User: What chemical problem does this site on MntR, a bacterial transcriptional regulator, pose for a nanobody?

Advisor: The site is helical and mixes charged, polar and nonpolar side chains. A binder has to cover the nonpolar patches while giving partners to the polar groups it takes away from water. All the structures and binding outcomes here come from computation, not measurement.

User: Here are the sequences, each numbered sequentially rather than by an antibody scheme.

Target: MEEKLSKSLEDYLEAILIIKKQKGEVRVKDLMSFFNYKVSSVNQAIKQLKAKELVEHESYGNIKLTEKGKNLAKQVYKKHTLLVEFLSSILQIEQNIAERDACSFEHFIHEETYRKFKKMVKFFNKNTECLKLLQKIIGEEK

Starting nanobody: EVQLVESGGGVVQPGGSLRLSCVASRIISVLYDVAWYRQTPGNQRDWLATIIGGYNKQYADSVKGRFTVSRDNAKNTVYLQMNSLRPEDTALYYCRDLVKDYWGQGTLVTVSS

Predicted starting complex, target first:
């Protein structure tokens, strides 16, 4: 069964994962600060994620990813970070541009495309001489 | 193994300022999502500030208004600017790459007269 989530809800899942990493727990106020959104917007998104069984939300408090929610959040986060790594570290695109382009791509690429990018990044990480040659060629100007 | 390297720690008087730097030990590492923590002996690391990409900045209440996180994309470096330092800010300061979960060895900040 394919889970179709809006970009906004995927952004919430990713944010929950990140905040959990940094603080050990996730509260509505943390998401408000993360996005600079009002409590009503955050509560509405959490209700939608809860209805999809992607989060659990205890009264007034902690937001927790379900196993399903955690898996989807990790997929979104891994796509984002892989694309940033490819664009910035492999192609040597300026960090701000690489970040913006990664954010533009991550919600629309298919899993097969993602898997091929992952293999390519892994190849260059293991084969530094090939990476240097690629970067020399890409960096050449006429 | 990729390690983060903090620098800029030292001894400073109360009310003084320091700027800490965080850089990866290897060229390939991208400092994208970075968090700062501090630790005193016998305690767990306390979260202080996080920068997500170049835009999203979050601060713990204890340092909001005094500490600022920023990044220099050209140098692939993340900074923690610490102003109005107090003796209770004395700690070992760590940066953490949230993407790959790398930590630095820490840089010591001592605030004393």

The best design so far serves as the template. In the binder's CDR1, the backbone of Ile28 hydrogen-bonds to target Ser89. How does I28V alter recognition?

Advisor: Predicted recognition is about the same, so the template stays. Val28 only grazes target Glu85 and Asn125, while binder Ile52 gains contact with target Ile18. The lost backbone bond seems to count for little.

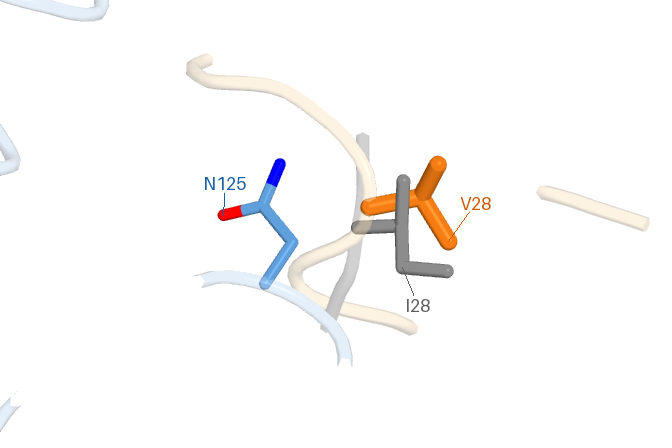
I28V near target Asn125, with the old binder laid onto the new pose; close-ups show old side chains gray, new ones orange and target residues blue. Only one of the repeated predictions is pictured each time, with dashes for its possible hydrogen bonds; the text goes by what most predictions agree on, which may be fewer bonds.

User: Binder Asn56, in CDR2, hydrogen-bonds to the backbone of target Phe34. Does N56A leave affinity intact?

Advisor: Yes, predicted affinity holds, and the template is unchanged. Ala56 just brushes target Ser33 and Phe34. Water may satisfy that backbone about as well as the amide does.

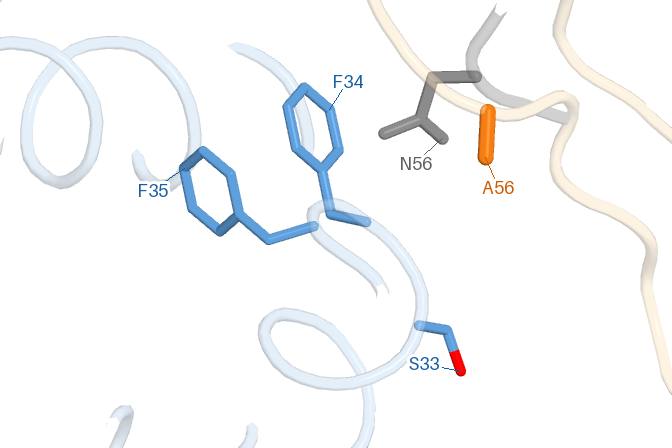
N56A beside target Ser33, Phe34 and Phe35.

User: Binder Val99, in CDR3, rests against target Thr81. Is V99L harmful or helpful?

Advisor: Harmful in the prediction, so valine stays. The complex can no longer be placed reliably. Leucine's longer reach may not fit, though that is an inference.

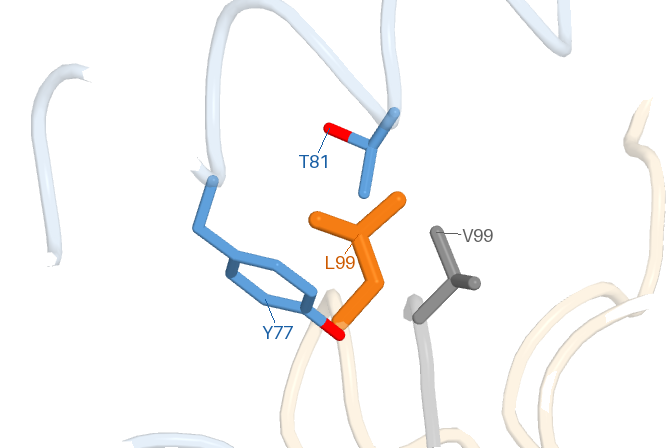
V99L beside target Tyr77 and Thr81.

User: Binder Tyr32, in CDR1, hydrogen-bonds to target His80 and lies against it, Val84 and Glu99. The backbones of binder Ile28 and CDR3 Leu98 bond to target Ser89 and Lys21, respectively. Suppose I28S, Y32N and L98T are introduced together. What happens?

Advisor: Predicted binding weakens sharply, and the design is dropped. No trustworthy pose emerges. Losing the aromatic ring and the leucine could strip away much packing, but no single change can be blamed.

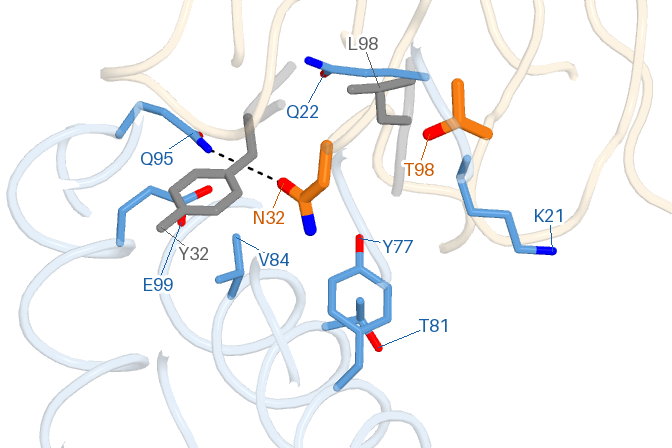
Y32N and L98T among target Lys21, Gln22, Tyr77, Thr81, Val84, Gln95 and Glu99.

User: Back at binder Ile28, with its backbone bond to target Ser89, how does I28E alter recognition?

Advisor: It is essentially unchanged in the model, and isoleucine remains. Glu28 skims target Asn125, while binder Thr50 and Ile52 gain packing against target Gln22 and Ile18, respectively. Tolerating both valine and glutamate suggests an exposed edge position.

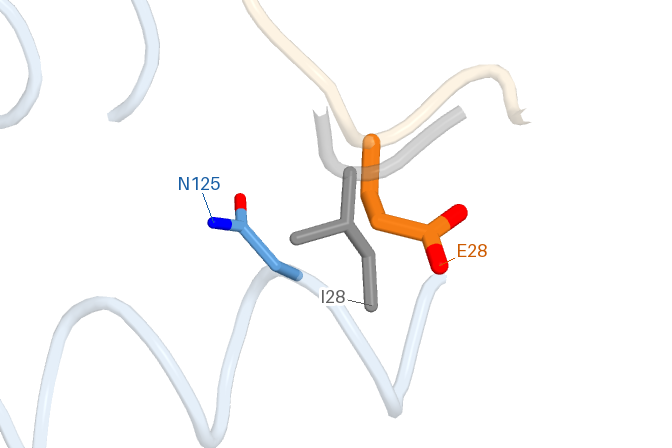
I28E near target Asn125, with the old binder laid onto the new pose.

User: Binder Arg96, in CDR3, hydrogen-bonds to the backbone of target Lys21. Binder Leu98 also bonds to that lysine, and Tyr32 to target His80. Does combining Y32H, R96L and L98P leave affinity intact?

Advisor: No, predicted affinity drops steeply, so none is kept. The pose is too uncertain to read. Leucine lacks arginine's donors, proline has no backbone NH, and histidine is smaller than tyrosine; any of these could contribute.

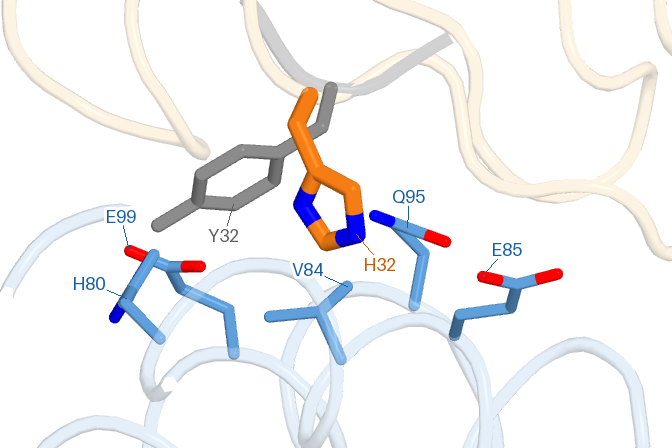
Y32H near target His80, Val84, Glu85, Gln95 and Glu99, with the variant laid onto the earlier design's pose.

User: Binder Gly54, in CDR2, makes only glancing contact with target Asn96. Is G54S harmful or helpful?

Advisor: Helpful, by prediction, and this becomes the template. Ser54 hydrogen-bonds to target Glu99 through both backbone and side chain, and binder Ile52 gains contact with target Ile18. A small hydroxyl probably suits the carboxylate, supplying a donor without much bulk.

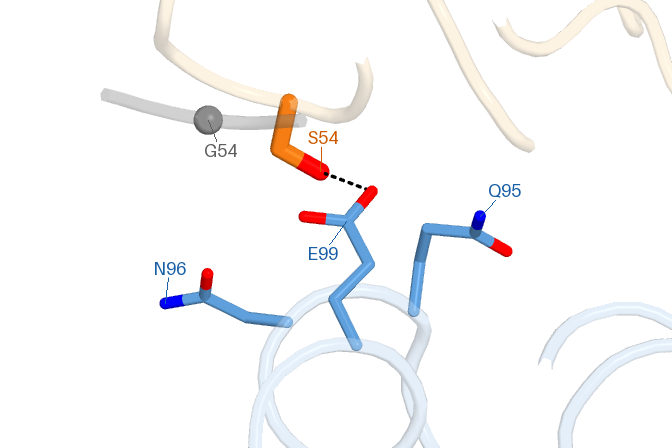
G54S beside target Gln95, Asn96 and Glu99.

User: Next door, binder Tyr55 brushes target Asn96 and Glu99. Suppose Y55R is introduced. What happens to binding?

Advisor: Probably little, according to the model, so tyrosine stays. Arg55 finds no lasting contact with the target. A nearby glutamate evidently does not guarantee a salt bridge.

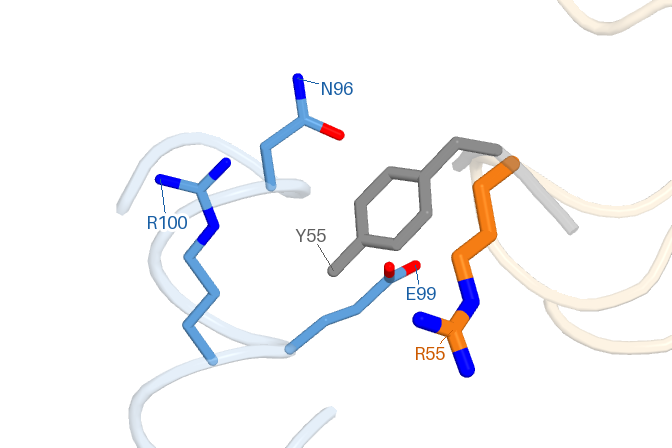
Y55R near target Asn96, Glu99 and Arg100.

User: Binder Asp33, in CDR1, hydrogen-bonds to target Tyr77 and sits against it. How does D33P alter recognition?

Advisor: Predicted recognition worsens greatly, and the change is discarded. The model cannot settle on a pose. Proline removes the acceptor for the tyrosine hydroxyl and constrains the backbone, and either could be responsible.

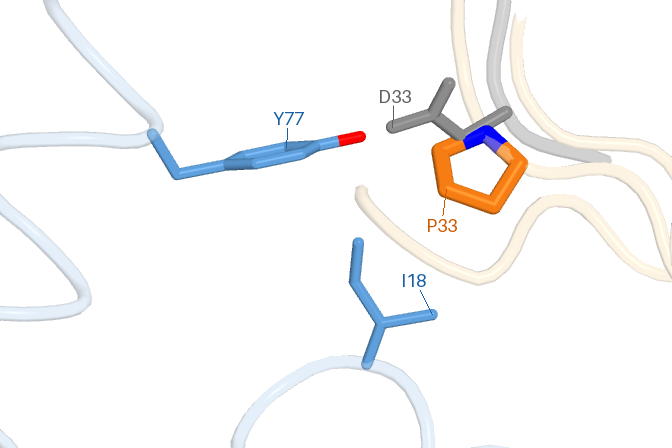
D33P near target Ile18 and Tyr77.

User: Binder Val30, also in CDR1, lightly touches target Ser88 and Ser89. Does V30L leave affinity intact?

Advisor: Predicted affinity actually increases, so Leu30 joins the template. It nestles against target Val84, and binder Tyr32 gains contact with target Gln95. The longer side chain seems to reach a nonpolar patch that valine misses.

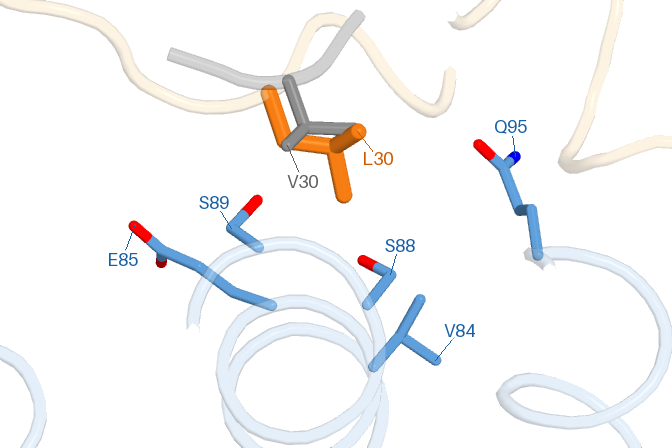
V30L among target Val84, Glu85, Ser88, Ser89 and Gln95.

User: Binder Asp101, in CDR3, has no stable contact with the target. Is D101E harmful or helpful?

Advisor: It is predicted to help and is carried forward. Glu101 lies against target Lys21 and forms a salt bridge with it, although binder Tyr32 and framework Asn73 lose contact with target Gln95. The extra methylene likely brings the same charge within reach.

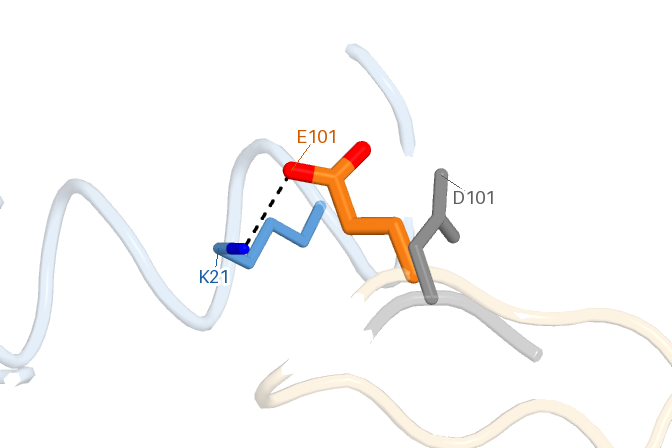
D101E beside target Lys21.

User: Binder Lys57, in CDR2, makes no steady contact either. Suppose K57T is introduced. What happens?

Advisor: Little change is expected, and lysine stays. Thr57 also stays clear of the target, which probably explains the tolerance. Binder Tyr32 and Asn73 regain contact with target Gln95, while binder Ser54 loses a hydrogen bond to it.

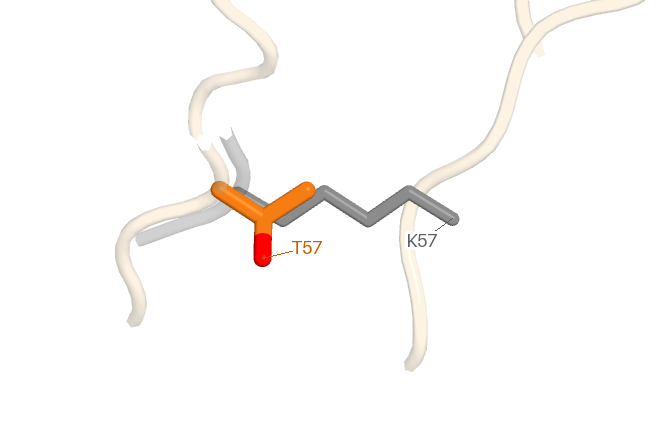
K57T, with no target residue close enough to be drawn.

User: In this template, binder Ile28 has no steady contact, Ser29 hydrogen-bonds to target Glu85, and CDR2 Ile52 presses on target Ile18 and Phe34. How do I28G, S29Y and I52V together alter recognition?

Advisor: Predicted recognition improves, and all three enter the template. Gly28 grazes target Ser89, Tyr29 makes no lasting contact, and Val52 keeps isoleucine's partners. Binder Tyr32 and Asn73 gain contact with target Gln95, but Tyr32 loses a hydrogen bond to target Glu99, and binder Thr50 loses packing against target Gln22. These contacts do not explain the gain, and no single change can take credit.

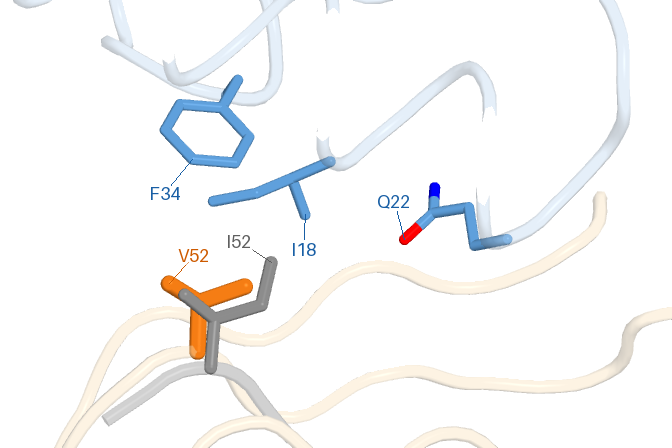
I52V beside target Ile18, Gln22 and Phe34.

User: Binder Ser54 now hydrogen-bonds to target Gln95, Asn96 and Glu99, with a backbone bond to Glu99 too. Does S54R leave affinity intact?

Advisor: No, predicted affinity drops, so serine stays. Arg54 keeps the backbone bond but merely leans on Gln95 and Asn96, while binder Tyr32 regains its bond to Glu99. With serine outdoing both glycine and arginine, a short polar side chain appears to fit best.

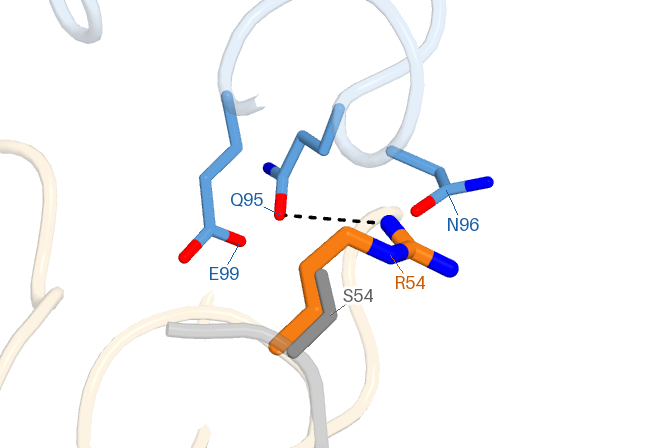
S54R beside target Gln95, Asn96 and Glu99.

User: Binder Leu98 bonds through its backbone to target Lys21 and lies against that lysine and Gln22. Is L98Y harmful or helpful?

Advisor: Very harmful in the prediction, and leucine stays. No dependable pose is found. The rigid ring may not fit where leucine does. The designs carrying threonine or proline here also fare badly, consistent with a need for leucine's shape, though they include other changes.

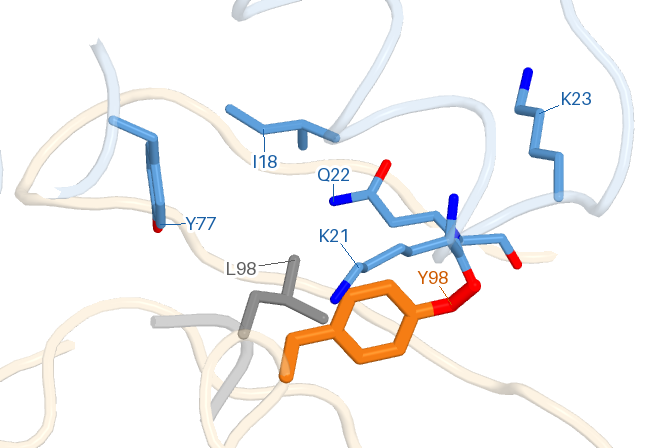
L98Y among target Ile18, Lys21, Gln22, Lys23 and Tyr77.

User: Which design is best overall?

Advisor: The one carrying I28G, S29Y, V30L, I52V, G54S and D101E. It is predicted to bind far better than the starting nanobody, with a confidently modelled interface.

Final nanobody: EVQLVESGGGVVQPGGSLRLSCVASRIGYLLYDVAWYRQTPGNQRDWLATIVGSYNKQYADSVKGRFTVSRDNAKNTVYLQMNSLRPEDTALYYCRDLVKEYWGQGTLVTVSS

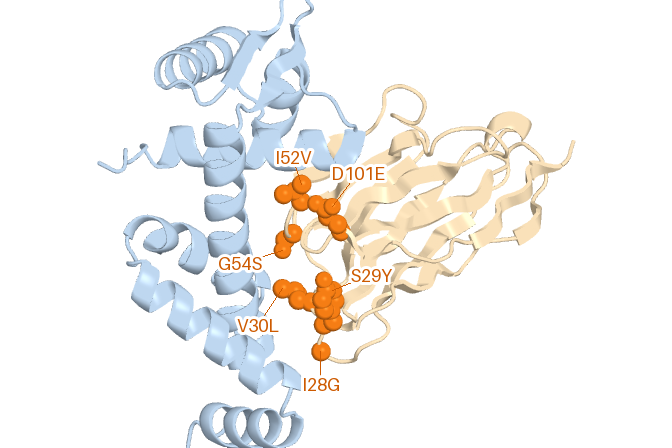
The whole final complex, with the target pale blue, the binder pale orange and side chains that differ from the start as orange spheres.

User: What does this target want from a binder?

Advisor: The predictions favor side chains of well-matched length: leucine at binder position 30 to reach target Val84, serine at 54 for target Gln95, Asn96 and Glu99, and glutamate at 101 for target Lys21.

They also favor keeping binder Asp33 against target Tyr77, Leu98 against target Lys21 and Gln22, and Val99 against target Thr81. Binder Tyr32 and Arg96 look worth preserving, though they are changed only in combinations. An aliphatic residue at binder 52 covers target Ile18 and Phe34. Binder Tyr37, Trp47, Thr50 and Gln58 complete the interface around target Gln22, Lys23 and Ser33, but their importance is untested.

Binder positions 28, 55, 56 and 57 tolerate the substitutions tried. The predictions argue against proline at 33 and against larger replacements for Ser54, Leu98 or Val99.